# Antibody Fv mutations against ArsD

The target is the arsenical resistance operon transcriptional repressor ArsD from Bacillus.

Target sequence: MKKLEVFDPAMCCPTGVCGPSVDPELTRIASALFLIEGKGFTVKRYNLASEPDVFIDNAKISQLLNEKGPSVLPIVLFNDEVVKEAAYPANDELAEWFEMDSSELSIKKSTNKLL

Starting Fv, numbered sequentially along each chain: VH: EVQLVQSGAEVKKPGASVKVSCKASGYTKPYTSIYWVRQAPGQGLEWIGEILLKNGLTNFNEKFKSRATLTVDTSTSTAYLELSSLRSEDTAVYYCARFRKKDYWGQGTLVTVSS VL: DIQMTQSPSSLSASVGDRVTITCKASQNIKESLAWFQQKPGKAPKGLIRSVDILESGVPSRFSGSGSGTDFTLTISSLQPEDFATYYCQQWWKDSFTFGQGTKVEIK

In silico complex, binder last:
Amino acid sequence: MKKLEVFDPAMCCPTGVCGPSVDPELTRIASALFLIEGKGFTVKRYNLASEPDVFIDNAKISQLLNEKGPSVLPIVLFNDEVVKEAAYPANDELAEWFEMDSSELSIKKSTNKLL
Amino acid sequence: EVQLVQSGAEVKKPGASVKVSCKASGYTKPYTSIYWVRQAPGQGLEWIGEILLKNGLTNFNEKFKSRATLTVDTSTSTAYLELSSLRSEDTAVYYCARFRKKDYWGQGTLVTVSS
Amino acid sequence: DIQMTQSPSSLSASVGDRVTITCKASQNIKESLAWFQQKPGKAPKGLIRSVDILESGVPSRFSGSGSGTDFTLTISSLQPEDFATYYCQQWWKDSFTFGQGTKVEIK
């Protein structure tokens, strides 16, 4: 079983392209999560502003928010365990958890590949 | 290098239980799942379930959920499959496996159920 | 449940032949498909994961293709050591199913 849940801050732009400039880290994580879900794994993202009940109803998440405040976001759960706080996981971390090569988590710019 | 070594062959009567062990040795990662797969004589492969070595989280094929128990002993890096209420159709080779960038399989454990 | 249907159930081919085995899923599984090889009396061995990624040490004559529901394993030039049964396997959303297998015999 491999399930990833990402609890995003209220002001998160999950694609990294919601403003006049691109946020490369948000774009990187969005691409990696898209590829992981495409491999058949369960990936879920929740936003504090639009889905506050999901944060309240999860004891691990609500405890961290109460202890550390909203700056603890993002929080990442893998198989119901907290694996990351206040940062998105690197592709090497994701590859380790999902037992993939980290090269599978980035869209390579090679000739004749789909954009 | 990862190696999976299973317990020896078993002969059981209908209605009994069997417990098959799978010892993982060599380099192990914290998010490793052990998968259990069986193969009846002359038949294909059938998935039973999986267990995460770090925290013992399990996922079962619904066919086996009521009769199968998966456990892990973290001190010995050993996973266990227990199958109860055995019937003749449970006669099979039982494998433990790890599916990573490179898969690793145990040598198999023949379980024979006969009167 | 997701059913995986392989075809053919068995085939005979000569050394050097191109062999094609197909696997059909009962629903869209995107890229959650692997291919395994099993020789008589041995545990299975992974060949390809995620449709087209060769496992380490697997010869380049093996290739995979497809997406969604229809998948293909190809052996471009069959060798005597390729005599085996081949299984596809899906892992869509932590549900695991094997195809029934394809037995490849070398003439």

All structures and binding outcomes here are computed predictions, not measurements.

## VH K29H+T32N and VL K30Y

In the starting Fv, the first baseline, VH Lys29 and Thr32 graze target Glu96 and Glu99 respectively, and VL Lys30 rests against target Gly38. Replacing all three is expected to reduce affinity sharply. The complex cannot be modelled reliably, and these modest original contacts do not explain the loss.

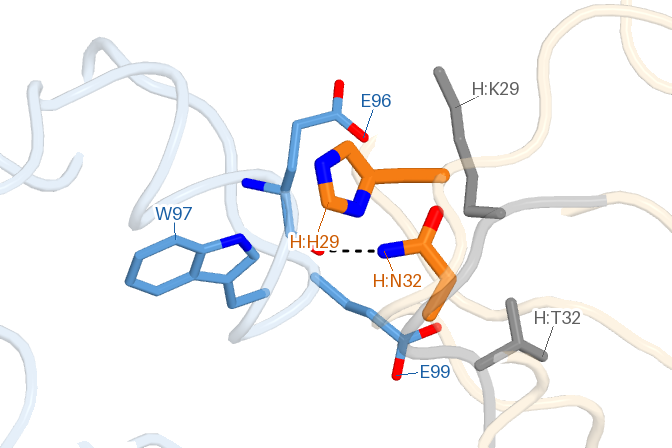
VH T32N+K29H near target Glu96, Trp97 and Glu99, with old side chains gray, new ones orange and target residues blue. These views use one predicted model apiece and draw its polar contacts as dashes; only those that persist from model to model count as bonds in the text.

## VH E50L+N55R

VH Glu50 lies against target Met1 and hydrogen bonds to its backbone, while VH Asn55 hydrogen bonds to target Glu81. The design is a large predicted loss, with no dependable binding geometry. Leucine's side chain cannot hydrogen bond, and arginine may be too long to replace asparagine despite its suitable charge.

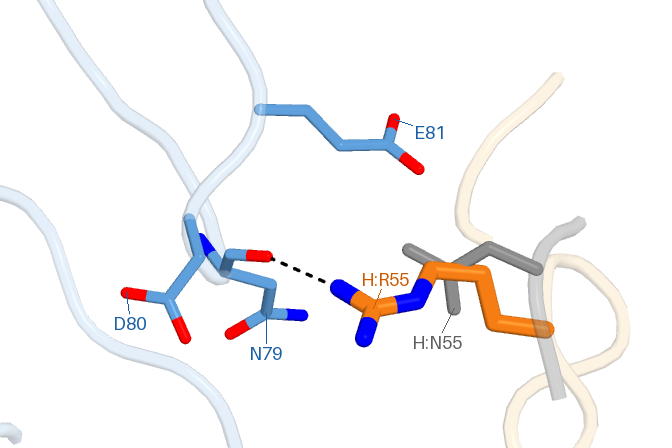
VH N55R beside target Asn79, Asp80 and Glu81.

## VL S50N+D94S

VL Ser50 sits against target Lys39. VL Asp94 contacts target Met1 and hydrogen bonds to the Lys2 backbone. The pair is far inferior by the score, and its placement is uncertain. Serine may fit the target's N-terminus less well, or asparagine may sit awkwardly against Lys39.

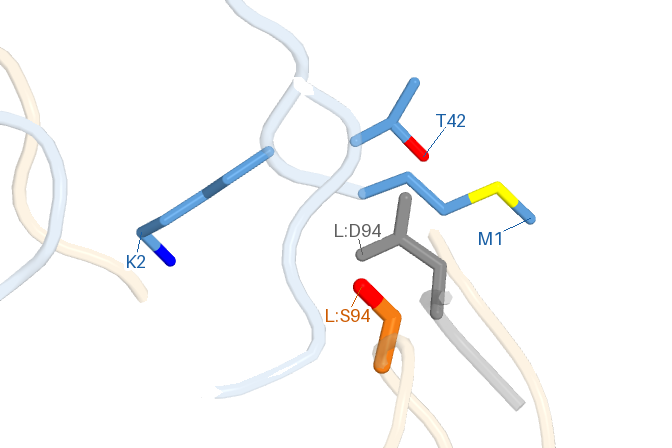
VL D94S with target Met1, Lys2 and Thr42.

## VH Y31K+F99R

VH Tyr31 packs against target Phe78 and Trp97, whereas VH Phe99 only brushes target Glu99. A large loss is predicted, and no convincing complex emerges. Lysine is probably a poor substitute for a ring on this aromatic patch, though the new arginine may also contribute.

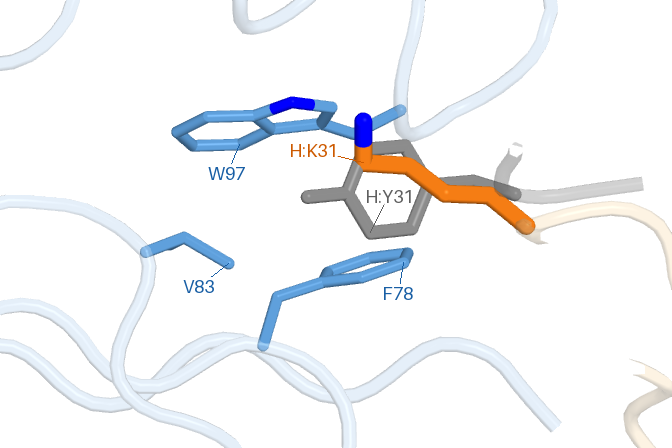
VH Y31K with target Phe78, Val83 and Trp97.

## VL K30T+D94G

VL Lys30 meets target Gly38, and VL Asp94 engages target Met1 and Lys2. Shortening both is expected to reduce affinity. The new contacts are uncertain, but glycine leaves no side chain to meet Met1 and may loosen CDR-L3.

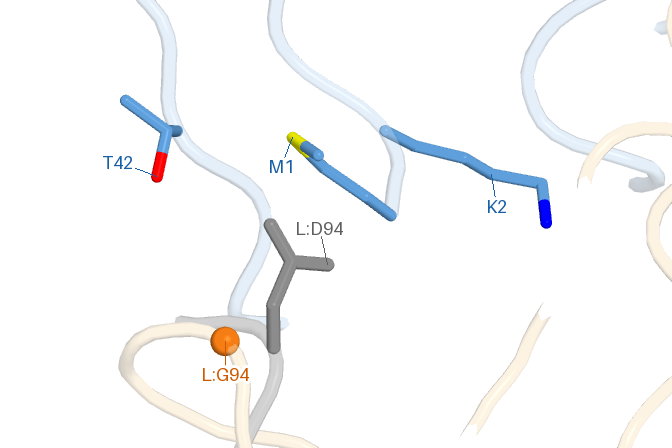
VL D94G, overlaid on the baseline pose, near target Met1, Lys2 and Thr42.

## VH N55V and VL S32L

VH Asn55 hydrogen bonds to target Glu81, and VL Ser32 skims target Gly38, Lys39 and Gly40. By the score this design is far inferior, and it cannot be placed with confidence. Valine lacks the amide for that bond, and leucine may crowd the end of the target helix.

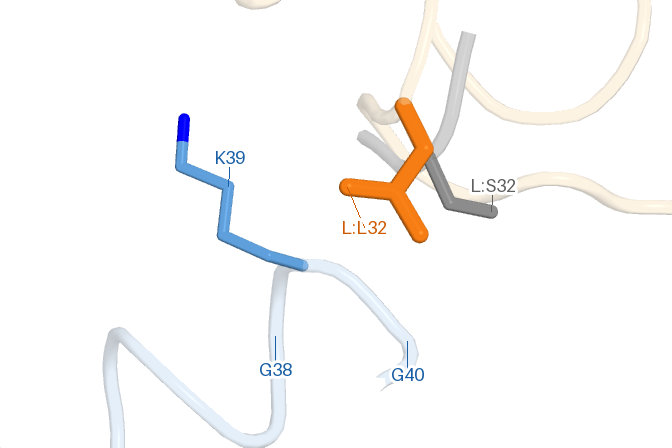
VL S32L facing target Gly38, Lys39 and Gly40.

## VH F99L+R100G

In CDR-H3, VH Phe99 lightly touches target Glu99 and VH Arg100 packs against it. The result is a predicted gain, and both mutations enter the baseline.

VH Leu99 grazes target Lys2 and Glu99, and VH Gly100 hardly reaches Glu99. New packing appears elsewhere: VH Tyr31, Leu57 and Lys101 meet target Glu81, Asp80 and Glu99 respectively. The altered loop may let its neighbors settle closer, but neither mutation can be credited alone.

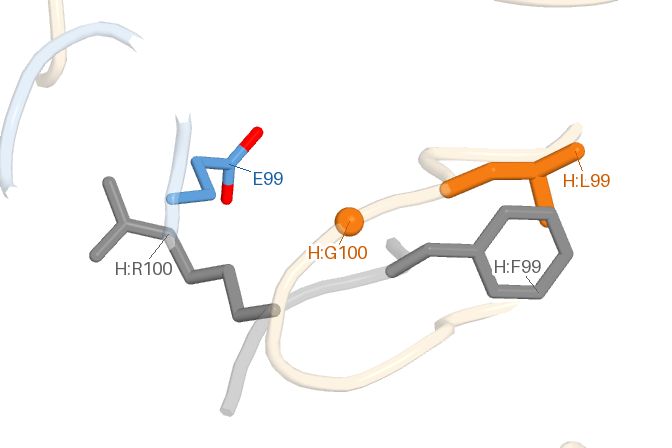
VH R100G+F99L next to target Glu99.

## VH T58H+L99Q

VH Thr58 has marginal contact with target Met1, as VH Leu99 does with target Lys2 and Glu99. The design is inferior to the baseline by the score. Both new residues keep those faint contacts, while VL Asp94 loses its bond to the target Lys2 backbone. The direct contacts explain little; a nonpolar residue at VH 99 may support the loop better.

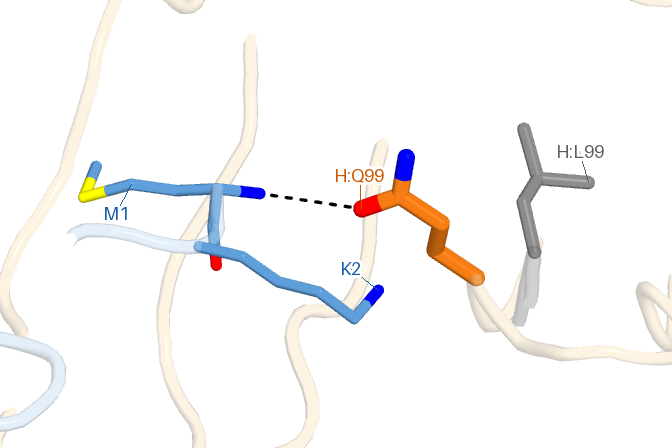
VH L99Q near target Met1 and Lys2.

## VH R98L+K101Y

VH Arg98 forms a salt bridge with target Glu99. VH Lys101 forms another with target Asp101 and lies along Glu99 and Met100. Removing both charges brings a predicted loss.

VH Leu98 makes no lasting target contact. VH Tyr101 keeps the packing and bonds to Glu99 through its backbone, but both salt bridges disappear, as does that between VL Arg49 and target Asp101. This acidic loop appears to favor positive partners.

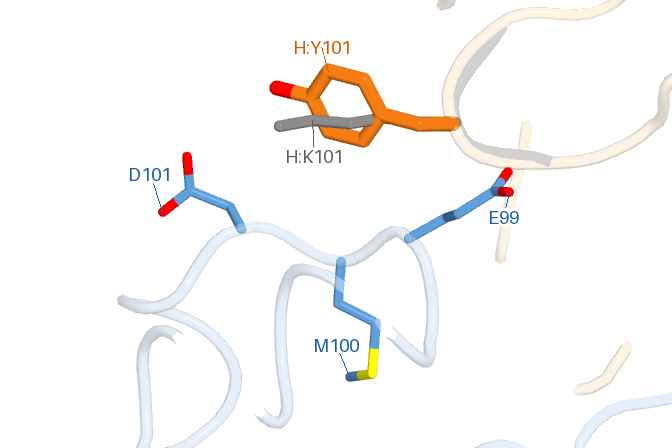
VH K101Y against target Glu99, Met100 and Asp101.

## VH Y31I+K101S and VL W92L

VH Tyr31 covers target Phe78, Glu81, Val83 and Trp97, VH Lys101 pairs with target Asp101, and VL Trp92 rests on target Gly40. These mutations are expected to reduce affinity greatly, and they yield no trustworthy pose. Giving up broad rings and a charge together probably weakens several patches at once.

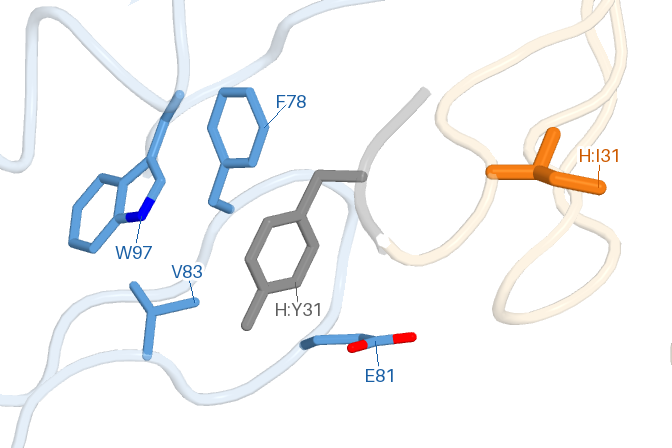
VH Y31I, overlaid on the baseline pose, with target Phe78, Glu81, Val83 and Trp97.

## VH Y35W+N59L

VH Tyr35 hydrogen bonds to the backbone of target Met1, a residue VH Asn59 just reaches. The predicted loss is large, and the binding mode is unresolved. Tryptophan is bulkier and lacks tyrosine's hydroxyl, so it may disturb the seating of the target's N-terminus, though leucine's part is unknown.

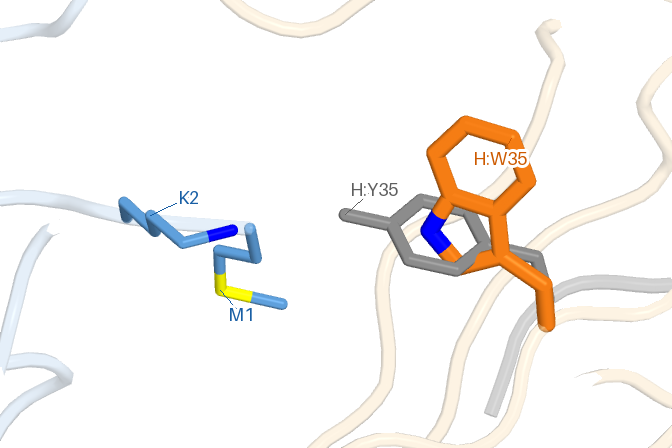
VH Y35W, overlaid on the baseline pose, beside target Met1 and Lys2.

## VH G100Q and VL S32N+W92R

VH Gly100 grazes target Glu99, VL Ser32 skims target Lys39 and Gly40, and VL Trp92 covers Gly40. The combination is far inferior by the score, with no reliable structure. A flat ring plausibly suits the exposed backbone of glycine better than arginine does, and enlarging VL Ser32 may again cause crowding.

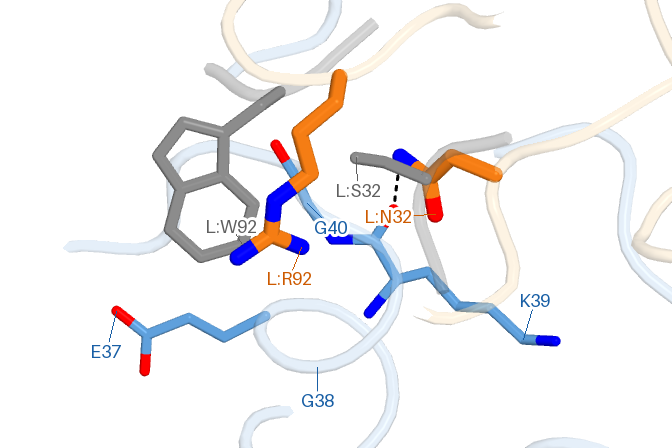
VL W92R+S32N with target Glu37, Gly38, Lys39 and Gly40.

## VH K29S+L52F+G100R

VH Lys29 and Gly100 both brush target Glu99, and VH Leu52 packs against target Asn79. This design is expected to enhance affinity and becomes the baseline.

VH Phe52 reaches target Phe78 as well as Asn79, the restored VH Arg100 lies against target Glu99, and VH Ser29 grazes target Glu96. VH Thr32 gains a hydrogen bond to Glu99, and VH Asn59 now packs against target Met1, although VH Ser33 loses its bond to that residue's backbone. Wider aromatic packing is a plausible contributor, but is not isolated. Arginine's return suggests that glycine was not essential to the earlier gain.

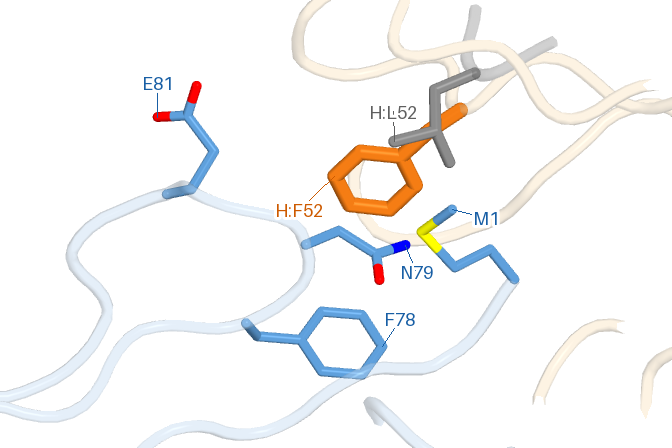
VH L52F among target Met1, Phe78, Asn79 and Glu81.

## VH T32S and VL K93G

VH Thr32 hydrogen bonds to target Glu99. VL Lys93 forms a salt bridge with target Glu37, bonds to the backbones of Gly40 and Phe41, and leans on Thr42. A loss is predicted.

VL Gly93 retains only the backbone bond to Gly40, and VH Ser32 merely brushes target Lys2 and Glu99. VH Tyr31 picks up target Lys2 and Glu96 but leaves Val83. The missing lysine side chain is a likely cost, alongside the lost threonine bond.

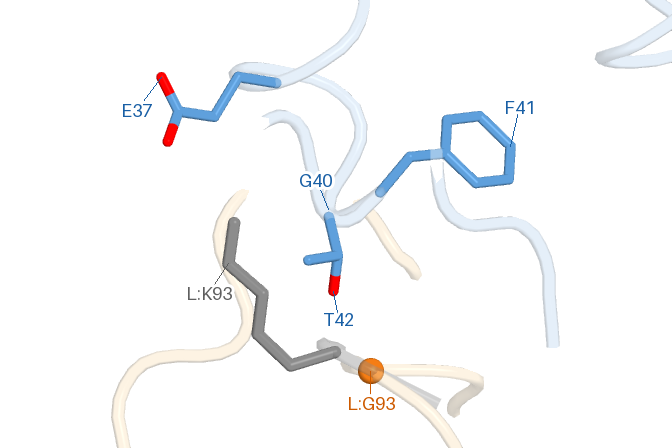
VL K93G with target Glu37, Gly40, Phe41 and Thr42.

## VH L57Y and VL S50W

VH Leu57 contacts target Met1 and Asn79, and VL Ser50 contacts target Lys39. Enlarging both is expected to reduce affinity substantially.

VL Trp50 spreads over target Lys39, Phe41 and Met100, while VH Tyr57 keeps only Met1. Hydrogen bonds form elsewhere, but those from VH Asn55 to target Glu81 and from VL Trp91 to the Lys39 backbone vanish. The added bulk may displace established contacts, outweighing the extra packing.

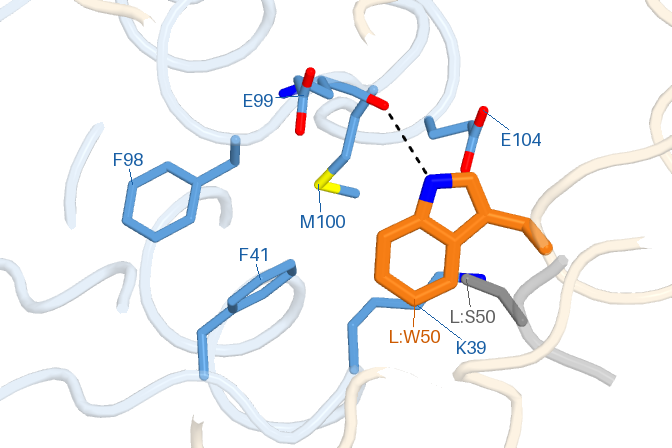
VL S50W with target residues including Lys39, Phe41 and Met100.

## VH S33T and VL F96I

VH Ser33 has only fleeting contact with target Met1, and VL Phe96 has no consistent target contact. The design is superior by the score, and both mutations are carried forward.

VH Thr33 hydrogen bonds to target Lys2, VH Tyr31 adds packing with target Glu96, and VH Lys101 gains a backbone-to-backbone bond with target Glu99. The bonds from VH Thr32 to Glu99 and from VL Asp94 to Lys2 are lost, so neither seems indispensable. Threonine's methyl group may orient its hydroxyl, while any effect of VL Ile96 is presumably indirect.

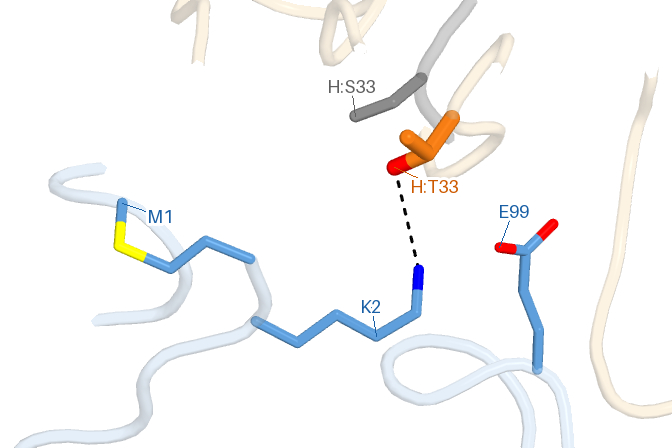
VH S33T near target Met1, Lys2 and Glu99.

## VH T32S+F52D and VL E31L

VH Thr32 now grazes target Glu99, and VH Phe52 covers target Phe78 and Asn79. VL Glu31 makes a salt bridge with target Lys39 and a backbone bond with Gly38. The outcome is a predicted loss, so the baseline stands.

VH Ser32 still grazes Glu99, VH Asp52 scarcely reaches Asn79, and VL Leu31 keeps only the backbone bond. VH Lys54 and Asn55 also stop packing against target Glu81. Losing both the ring and the salt bridge probably matters, and aspartate may be repelled by this acidic patch.

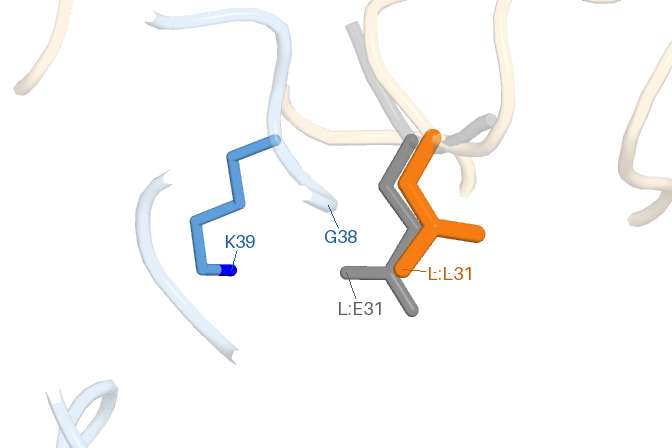
VL E31L beside target Gly38 and Lys39.

## VH K29S+S33T+L52F+F99L and VL F96I

These accumulated mutations make up the best design, a large predicted gain over the start with a confidently modelled interface.

Final sequence: VH: EVQLVQSGAEVKKPGASVKVSCKASGYTSPYTTIYWVRQAPGQGLEWIGEIFLKNGLTNFNEKFKSRATLTVDTSTSTAYLELSSLRSEDTAVYYCARLRKKDYWGQGTLVTVSS VL: DIQMTQSPSSLSASVGDRVTITCKASQNIKESLAWFQQKPGKAPKGLIRSVDILESGVPSRFSGSGSGTDFTLTISSLQPEDFATYYCQQWWKDSITFGQGTKVEIK

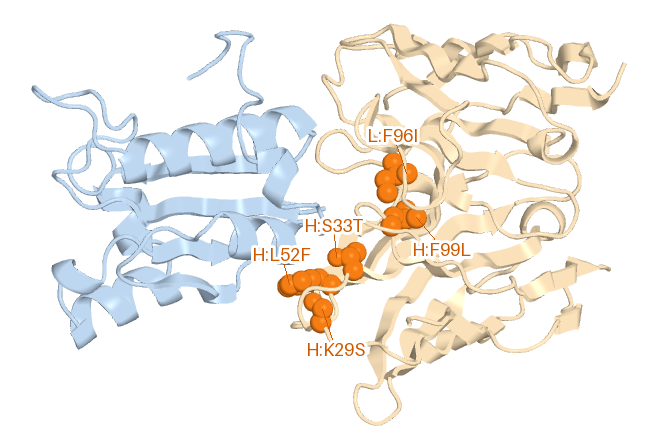
The whole final complex, with the target pale blue, the Fv pale orange and side chains that differ from the start as orange spheres.

## What the predictions favor against ArsD

Because every design combines mutations, preferences at single positions are inferences. The predictions favor complementary charges: VH Arg98, VH Lys101 and VL Arg49 against the target's acidic Glu99, Asp101 and Glu104, with VL Lys93 facing target Glu37 and VL Glu31 facing target Lys39.

They favor aromatic rings at VH 31 and 52, over the target surface around Phe78, Val83 and Trp97, and at VL 91 and 92, along target Lys39 to Phe41. Hydrogen bonding side chains suit the target's N-terminus (VH Thr33 and Glu50) and its Glu81 (VH Asn55), while VH Leu57, VH Asn59 and VL Asp94 pack around target Met1. VH 99 appears to prefer a nonpolar residue such as leucine.

The changes to avoid are stripping these charges, rings or polar groups, shortening VL 93 or 94, and adding bulk at VH 35, VH 57, VL 32 or VL 50. Extra packing at one site can still accompany lower predicted affinity when established contacts are lost elsewhere.